Target, a Mycobacteriaceae ESX-1 secretion-associated protein: MTDLLLQVDPEALLSFAQQLEGRADDLEAGLAAERAKVEDAVRRSGSMYTRDGRTAPVFKPLGSALSGVLDRAESNVQAVTATLRHDATMLREFVAQHEAAEQRAVRAWETGEIQVKPRGAA

Starting antibody Fv, numbered sequentially along each chain: VH: QITLKESGPTLVKPTQTLTLTCTVSGFSLTSYYVHWIRQPPGKALEWLGVIRGNGNTRYNAAFMSRLTITKDNSKNQVVLTMNNMDPVDTATYYCARYDRSAIYLDYWGQGTLVTVSS VL: DIQMTQSPSSLSASVGDRVTITCKASQDIYRMLAWYQQKPGKAPKLLIYDAKKRFTGVPDRFSGSGYGTDFTFTISSLQPEDIATYFCQQSLSTPRTFGQGTKLEIK

Modelled complex:
Amino acid sequence: MTDLLLQVDPEALLSFAQQLEGRADDLEAGLAAERAKVEDAVRRSGSMYTRDGRTAPVFKPLGSALSGVLDRAESNVQAVTATLRHDATMLREFVAQHEAAEQRAVRAWETGEIQVKPRGAA
Amino acid sequence: QITLKESGPTLVKPTQTLTLTCTVSGFSLTSYYVHWIRQPPGKALEWLGVIRGNGNTRYNAAFMSRLTITKDNSKNQVVLTMNNMDPVDTATYYCARYDRSAIYLDYWGQGTLVTVSS
Amino acid sequence: DIQMTQSPSSLSASVGDRVTITCKASQDIYRMLAWYQQKPGKAPKLLIYDAKKRFTGVPDRFSGSGYGTDFTFTISSLQPEDIATYFCQQSLSTPRTFGQGTKLEIK
């Protein structure tokens, strides 16, 4: 970390929060795409053996086992994405709190409550 | 409906001060930032600066010596002031809204062409 | 400052064609890129943000992709109303910087 002369940079922090949310979205979309591929492949394999497109009984245990693996993967992904979204929310709240604190300091200076001019005062 | 509209003089003489007003509707200037951007004829858009919800500003270093952005939240107006205009400052000037949650310029004014000439 | 290099500068295509426009950043901007449409005399409109997400009300034929420094904007089937100038913008840092634009025309 090399923020040597600190001013809060709202746009940079908000950009980082958006990046965390985007990574969470990508993980969720990736898992959803893989589940759809597996489910389609199971359907196609089963329909090769029946005229009405139902899954042949011999393939049902495979579909169940694959669904179980995907459910576990989904649970793990959800834990990671929950953390990423929480951190993004905290960054966004920090920016809002900082902007509010700057506004309170400006009002206090304008009313004479403090005698040192804060950032953001005219 | 969210709108922004730039207004002000369309012709300015060299050395004069340009003042443009961005009038907004459909959102609060305390909740959203407003950016100013310009486009010289035939050239890329150039970012000028931002005024934030709490009144703080940030300017492009290339313009900061002669650029001021102010606002009046109750009038829904953001004002751009640029001193010492030169013919190279001829451009279409835009204001645009920045949403802290979306972090992009989601709504723009249609722009106003400012010509700087004798 | 982050430089955005957009190509091509102009493009002519027929209705129904797939159109591709590229944008390169001078440094890693992750996914912090937006695409705008601007018709003559009109306000720019946000089409794509975060490199690949369509803004509200944007038709499915518009899409974006990329990460890092290389980004692509695609119109899957060009419509007559898509005549416009398109430009990219990085949202990682100030100053915000823009591609020079691509003027799209219909043959």
């Amino acid at each position: 970390m090399t923020d040597l002369l600190l001013q809060v940079d709202p746009e940079a922090l908000l950009s980082f929060a958006q990046q965390l949310e985007g990574r969470a979205d990508d993980l969720e979309a990736g898992l959803a795409a893989e589940r759809a591929k597996v489910e389609d492949a199971v359907r196609r394999s089963g329909s090769m053996y029946t005229r009405d497109g139902r899954t042949a009984p011999v393939f049902k245990p495979l579909g169940s086992a694959l669904s179980g693996v995907l459910d576990r993967a989904e649970s793990n992904v959800q834990a990671v994405t929950a953390t990423l979204r929480h951190d993004a929310t905290m960054l966004r709240e920090f920016v809002a709190q900082h902007e509010a604190a700057e506004q309170r300091a400006v009002r206090a200076w304008e009313t004479g409550e403090i005698q040192v001019k804060p950032r953001g005062a005219a | 409906q969210i709108t922004l509209k730039e207004s002000g003089p369309t012709l300015v003489k060299p050395t004069q001060t340009l003042t443009l007003t961005c009038t907004v509707s459909g959102f609060s200037l305390t909740s959203y930032y407003v950016h100013w951007i310009r486009q010289p004829p035939g050239k890329a858009l150039e970012w000028l600066g931002v005024i934030r919800g709490n009144g703080n500003t940030r300017y492009n270093a290339a313009f900061m010596s002669r650029l001021t952005i102010t606002k009046d939240n109750s009038k829904n107006q953001v004002v751009l002031t640029m001193n010492n205009m030169d013919p190279v400052d001829t451009a279409t000037y835009y204001c645009a809204r920045y949403d802290r949650s979306a972090i992009y310029l989601d709504y723009w004014g249609q722009g106003t062409l400012v010509t700087v000439s004798s | 400052d982050i430089q955005m290099t957009q190509s091509p500068s102009s493009l002519s295509a027929s209705v129904g064609d797939r159109v591709t426009i590229t944008c390169k950043a001078s440094q890693d901007i992750y996914r912090m890129l937006a695409w705008y449409q601007q018709k003559p005399g009109k306000a720019p409109k946000l089409l794509i943000y975060d490199a690949k997400k369509r803004f509200t009300g944007v038709p499915d034929r518009f899409s974006g992709s990329g990460y890092g420094t290389d980004f692509t904007f695609t119109i899957s089937s060009l419509q007559p109303e898509d005549i416009a100038t398109y430009f990219c913008q990085q949202s990682l840092s100030t100053p915000r910087t823009f591609g020079q634009g691509t003027k799209l025309e219909i043959k």

Nothing here is measured: every structure and outcome is a computed prediction.

## Step 1: Two arginines and an isoleucine

Heavy-chain Arg52 and Arg100 form salt bridges with target Glu11 and Glu99, while heavy-chain Ile103 rests on target Leu14, Ser15 and Gln18. Do Arg52→Tyr, Arg100→Phe and Ile103→Ala strengthen binding?

Result: No, predicted binding is weaker than for the reference, the best design so far. No reliable pose emerges, so lost charge pairing and packing are only a plausible cause.

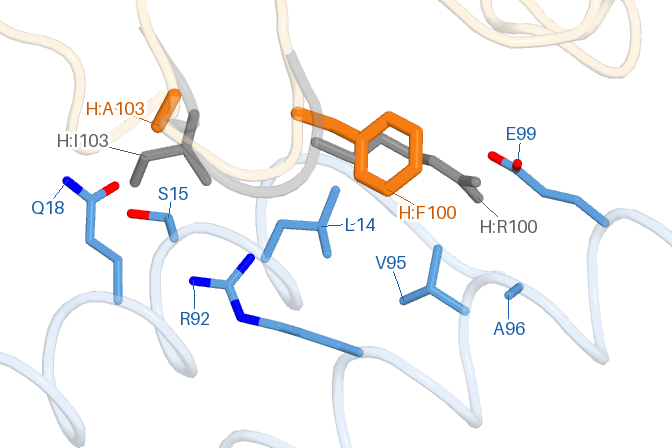
Heavy-chain Arg100→Phe and Ile103→Ala near target Leu14 and Glu99, with old side chains gray, new ones orange and target residues blue. Throughout, dashed lines are the polar contacts of just the one model drawn; a bond that most other predictions lack is treated as absent in the text.

## Step 2: Arginine near Glu11

Heavy-chain Tyr98 lies against target Glu11. Would the antibody bind better or worse after Tyr98→Arg?

Result: Worse, the prediction suggests. The pose is too uncertain to say why, but a nearby opposite charge is evidently not enough.

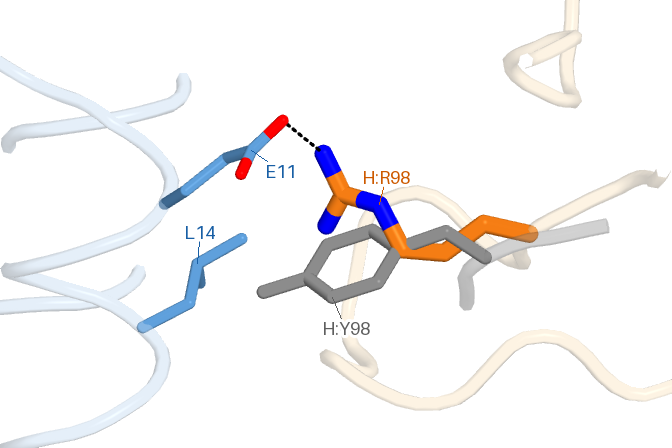
Heavy-chain Tyr98→Arg beside target Glu11 and Leu14.

## Step 3: Polar contacts

Heavy-chain Asn54 hydrogen-bonds to target Glu102, heavy-chain Arg58 pairs with target Asp9, and light-chain Tyr30 touches target Gln19. How do Asn54→Leu, Arg58→Tyr and Tyr30→His change affinity?

Result: They probably lower it. The new contacts are unresolved, though neither heavy-chain replacement can reproduce the old side chain's polar interaction.

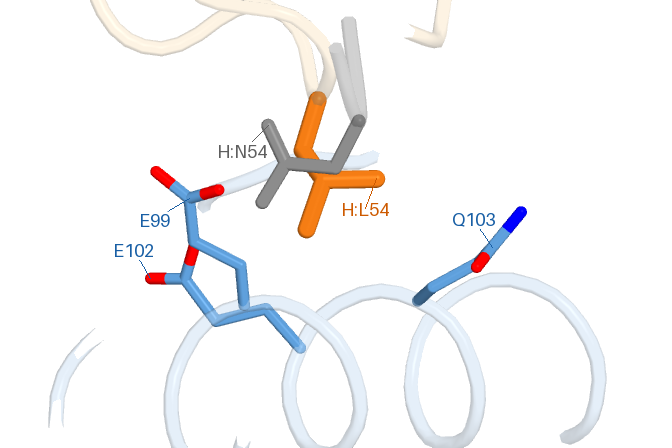
Heavy-chain Asn54→Leu near target Glu102.

## Step 4: Moving a charge

Are heavy-chain Asn54→Arg, Arg100→Ala and Ile103→Leu, at positions touching target Glu102, Glu99 and Leu14 respectively, expected to enhance or reduce affinity?

Result: Expected to reduce it. Removing the Glu99 salt bridge may contribute, but there is no dependable structure to check.

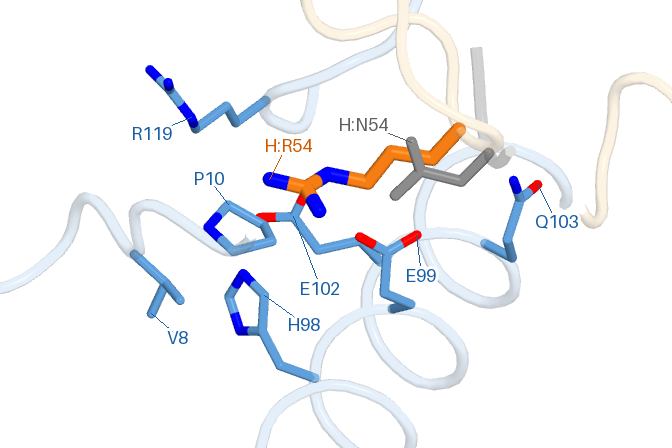
Heavy-chain Asn54→Arg near target Glu99 and Glu102.

## Step 5: Three tyrosines

Heavy-chain Tyr33 contacts target Pro10, Glu11 and Glu99. Heavy-chain Tyr98 also meets Glu11, and heavy-chain Tyr104 grazes target Gln18. What happens to binding with Tyr33→His, Tyr98→His and Tyr104→Phe?

Result: Predicted binding deteriorates. Smaller histidine rings might cover the target less well, although their placement is uncertain.

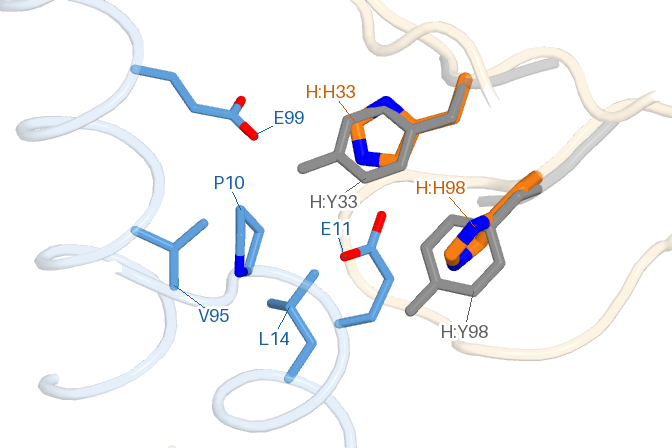
Heavy-chain Tyr33→His and Tyr98→His, overlaid on the reference pose near target Pro10 and Glu11.

## Step 6: Like for like

Heavy-chain Ile103 sits against target Leu14, while light-chain Arg31 and Lys52 pair with target Asp26. Do Ile103→Met, Arg31→Lys and Lys52→Arg strengthen binding?

Result: No, modelled binding weakens, with no trustworthy pose. The charges are preserved, so shape may matter.

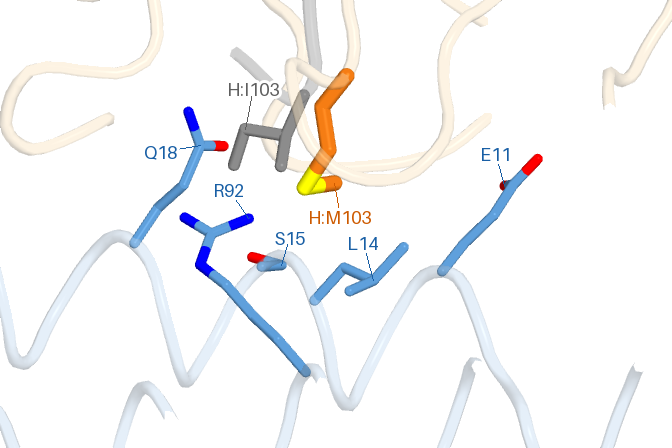
Heavy-chain Ile103→Met near target Leu14, Ser15 and Gln18.

## Step 7: Across both chains

Heavy-chain Asn54 and Tyr98 contact target Glu102 and Glu11, and light-chain Met32 touches target Ser15. Would binding be better or worse after Asn54→His, Tyr98→Arg and Met32→Ser?

Result: Worse, as modelled. The contacts cannot be assigned, but Tyr98→Arg is already unfavorable alone.

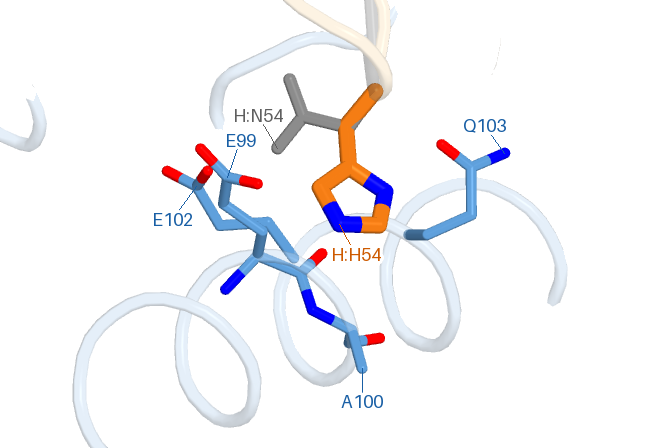
Heavy-chain Asn54→His, overlaid on the reference pose near target Glu102.

## Step 8: A shorter side chain

The reference is still the starting design, with heavy-chain Asn54 hydrogen-bonded to target Glu102. How does Asn54→Ser change affinity?

Result: It probably raises it, and this becomes the reference. Serine keeps the hydrogen bond and nestles against Glu102. The backbones of heavy-chain Gly53 and Ser54 now bond to target Glu99, and Gly53 also reaches target Gln103. A shorter polar side chain seems to let the loop approach more closely.

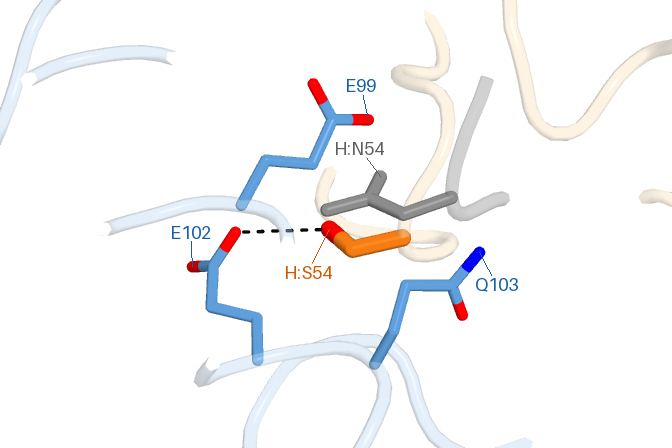
Heavy-chain Asn54→Ser with target Glu99, Glu102 and Gln103.

## Step 9: Rings and an acid

Heavy-chain Tyr33 and Asn56 hydrogen-bond to target Glu99 and Glu102, and light-chain Tyr30 touches target Gln19. Are Tyr33→Trp, Asn56→Asp and Tyr30→Phe expected to enhance or reduce affinity?

Result: Expected to do neither, so the reference stays. Tryptophan keeps the old contacts and adds target Leu14, while phenylalanine retains Gln19. Aspartate pairs with target Arg119 but sits near negative Glu102, so gains and costs may cancel.

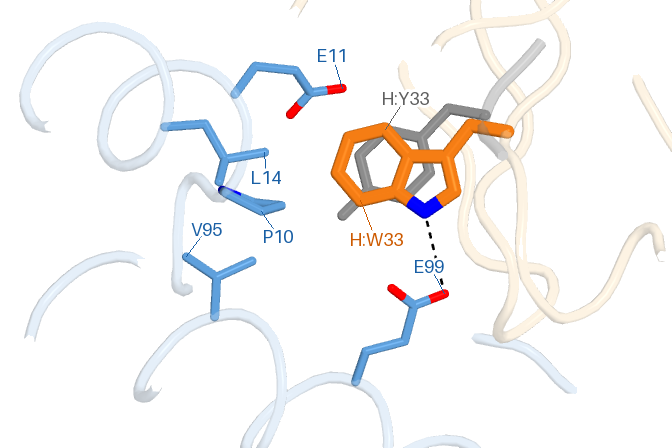
Heavy-chain Tyr33→Trp near target Pro10, Leu14 and Glu99.

## Step 10: Two heavy-chain loops

Heavy-chain Gly53 bonds through its backbone to target Glu99 and Gln103. Heavy-chain Ser101 and Ala102 skim target Gln18, with Ser101 also brushing target Arg92. What happens to binding with Gly53→Val, Ser101→Arg and Ala102→Pro?

Result: Predicted binding improves, and all three carry forward. Valine leans on Glu99, although the loop's backbone bonds to that residue disappear. Arginine forms a salt bridge with target Glu21 despite lying against positive Arg92, and proline's backbone bonds to Gln18. Light-chain Leu92 and Thr94 gain contacts with target Ser15 and Glu11. The added packing and salt bridge plausibly help, but no replacement is tested alone.

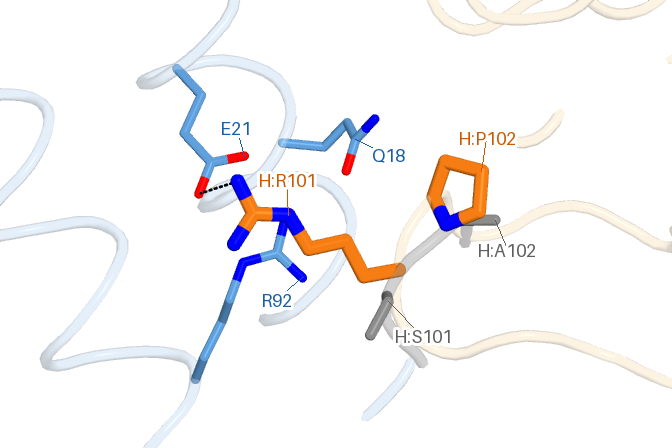
Heavy-chain Ser101→Arg and Ala102→Pro with target Gln18, Glu21 and Arg92.

## Step 11: Adding aromatics

Heavy-chain Arg52 contacts target Pro10 and Glu11, heavy-chain Asp99 has no lasting target contact, and light-chain Leu92's backbone bonds to target Ser15. Do Arg52→Tyr, Asp99→Glu and Leu92→Phe strengthen binding?

Result: Yes, predicted binding strengthens, giving a new reference. Tyrosine covers Pro10 and Glu11, phenylalanine adds packing against target Gln19, and the new glutamate stays unengaged. Heavy-chain His35 gains a hydrogen bond to Glu11, perhaps offsetting the lost salt bridge, while some contacts with target Gln18 and Gly22 fade. Arg52→Tyr also appears in step 1, so a losing combination need not condemn each member.

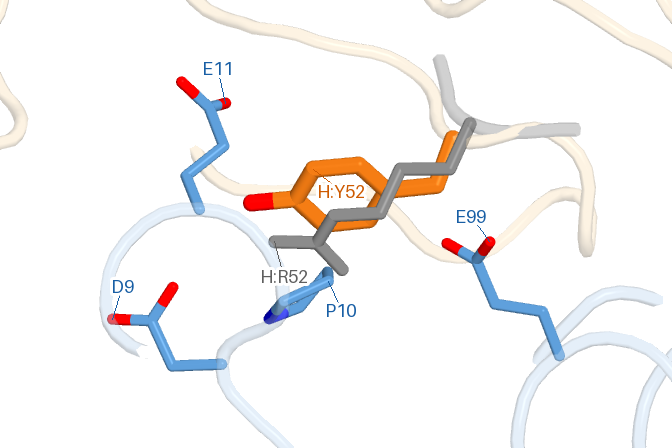
Heavy-chain Arg52→Tyr beside target Pro10 and Glu11.

## Step 12: Polar alternatives

Heavy-chain Val53 rests on target Glu99, heavy-chain Pro102 grazes target Gln18, and light-chain Arg31 pairs with target Asp26. Would binding be better or worse after Val53→His, Pro102→Gln and Arg31→Lys?

Result: Far worse, in the prediction. Histidine hydrogen-bonds to target Glu99 and Gln103, lysine keeps the salt bridge, and glutamine finds no stable partner. Heavy-chain Ile103 loses its backbone bond to Gln18. These contacts hardly explain so large a drop, though losing proline may loosen the loop.

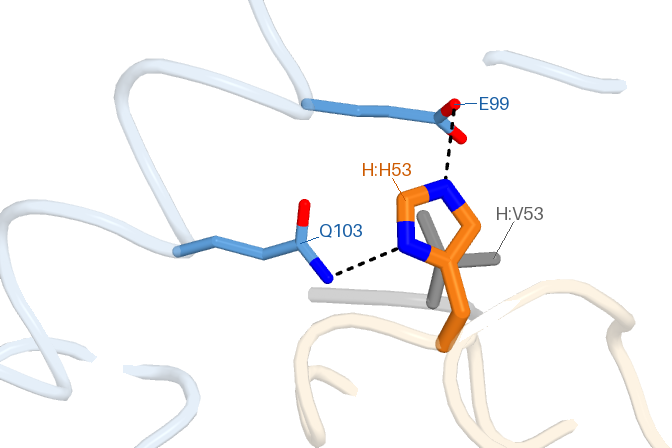
Heavy-chain Val53→His with target Glu99 and Gln103.

## Step 13: Amides and an indole

Heavy-chain Arg100 bonds to target Glu99 and Arg92, and heavy-chain Ile103 covers target Leu14. Light-chain Tyr30 now hydrogen-bonds to target Gly22, Arg23 and Asp26. How do Arg100→Gln, Ile103→Gln and Tyr30→Trp change affinity?

Result: They are predicted to lower it. Heavy-chain Gln100 keeps only Leu14, and tryptophan packs without tyrosine's hydrogen bonds. Those losses may outweigh new bonds from heavy-chain Gln103 to the target backbone.

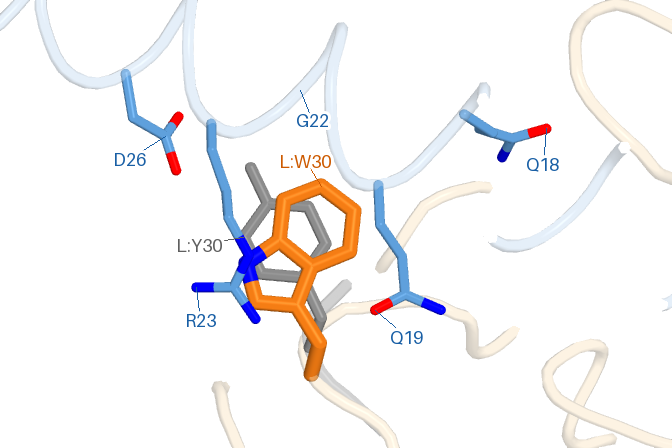
Light-chain Tyr30→Trp near target Gly22, Arg23 and Asp26.

## Step 14: Size and polarity

Heavy-chain His35 and Ser54 hydrogen-bond to target Glu11 and Glu102, and light-chain Phe92 contacts target Ser15 and Gln19. Are His35→Arg, Ser54→Leu and Phe92→Ser expected to enhance or reduce affinity?

Result: Expected to reduce it. Arginine gains a salt bridge to Glu11, but leucine loses Glu102 and serine only brushes Ser15. The two weakened sites likely cost more than the new bonds repay.

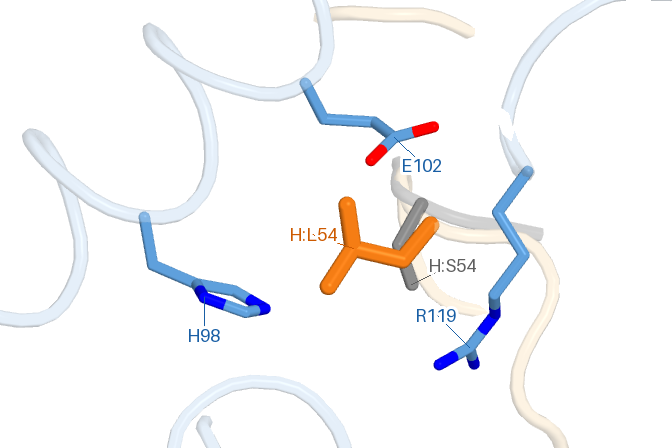
Heavy-chain Ser54→Leu near target Glu102 and Arg119, with the reference overlaid on the new pose.

## What this target wants

The best design comes from step 11. It is predicted to bind far better than the start, with moderate confidence in its interface. It carries heavy-chain Arg52→Tyr, Gly53→Val, Asn54→Ser, Asp99→Glu, Ser101→Arg and Ala102→Pro, plus light-chain Leu92→Phe.

Final sequence: VH: QITLKESGPTLVKPTQTLTLTCTVSGFSLTSYYVHWIRQPPGKALEWLGVIYVSGNTRYNAAFMSRLTITKDNSKNQVVLTMNNMDPVDTATYYCARYERRPIYLDYWGQGTLVTVSS VL: DIQMTQSPSSLSASVGDRVTITCKASQDIYRMLAWYQQKPGKAPKLLIYDAKKRFTGVPDRFSGSGYGTDFTFTISSLQPEDIATYFCQQSFSTPRTFGQGTKLEIK

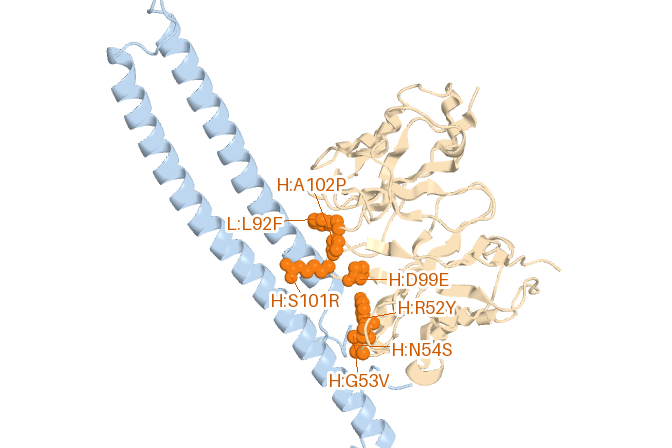
The final complex, with the target pale blue, the binder pale orange and changed side chains as orange spheres.

The predictions favor arginines facing the target's acids: heavy-chain 58, 100 and 101 meet Asp9, Glu99 and Glu21, and light-chain 31 and 96 meet Asp26 and Glu11. They also favor aromatic rings at heavy-chain 33, 52 and 98 around target Pro10 and Glu11, and hydrophobic heavy-chain Ile103 and light-chain Phe92 along the target helix from Leu14 to Gln19. Light-chain Tyr30 adds both packing and hydrogen bonds.

The clearest single preferences are small, polar serine at heavy-chain 54 and no arginine at heavy-chain 98. More tentatively, the combined replacements argue against bulk at heavy-chain 54, removing heavy-chain Arg100, or replacing heavy-chain Val53 and Pro102 together.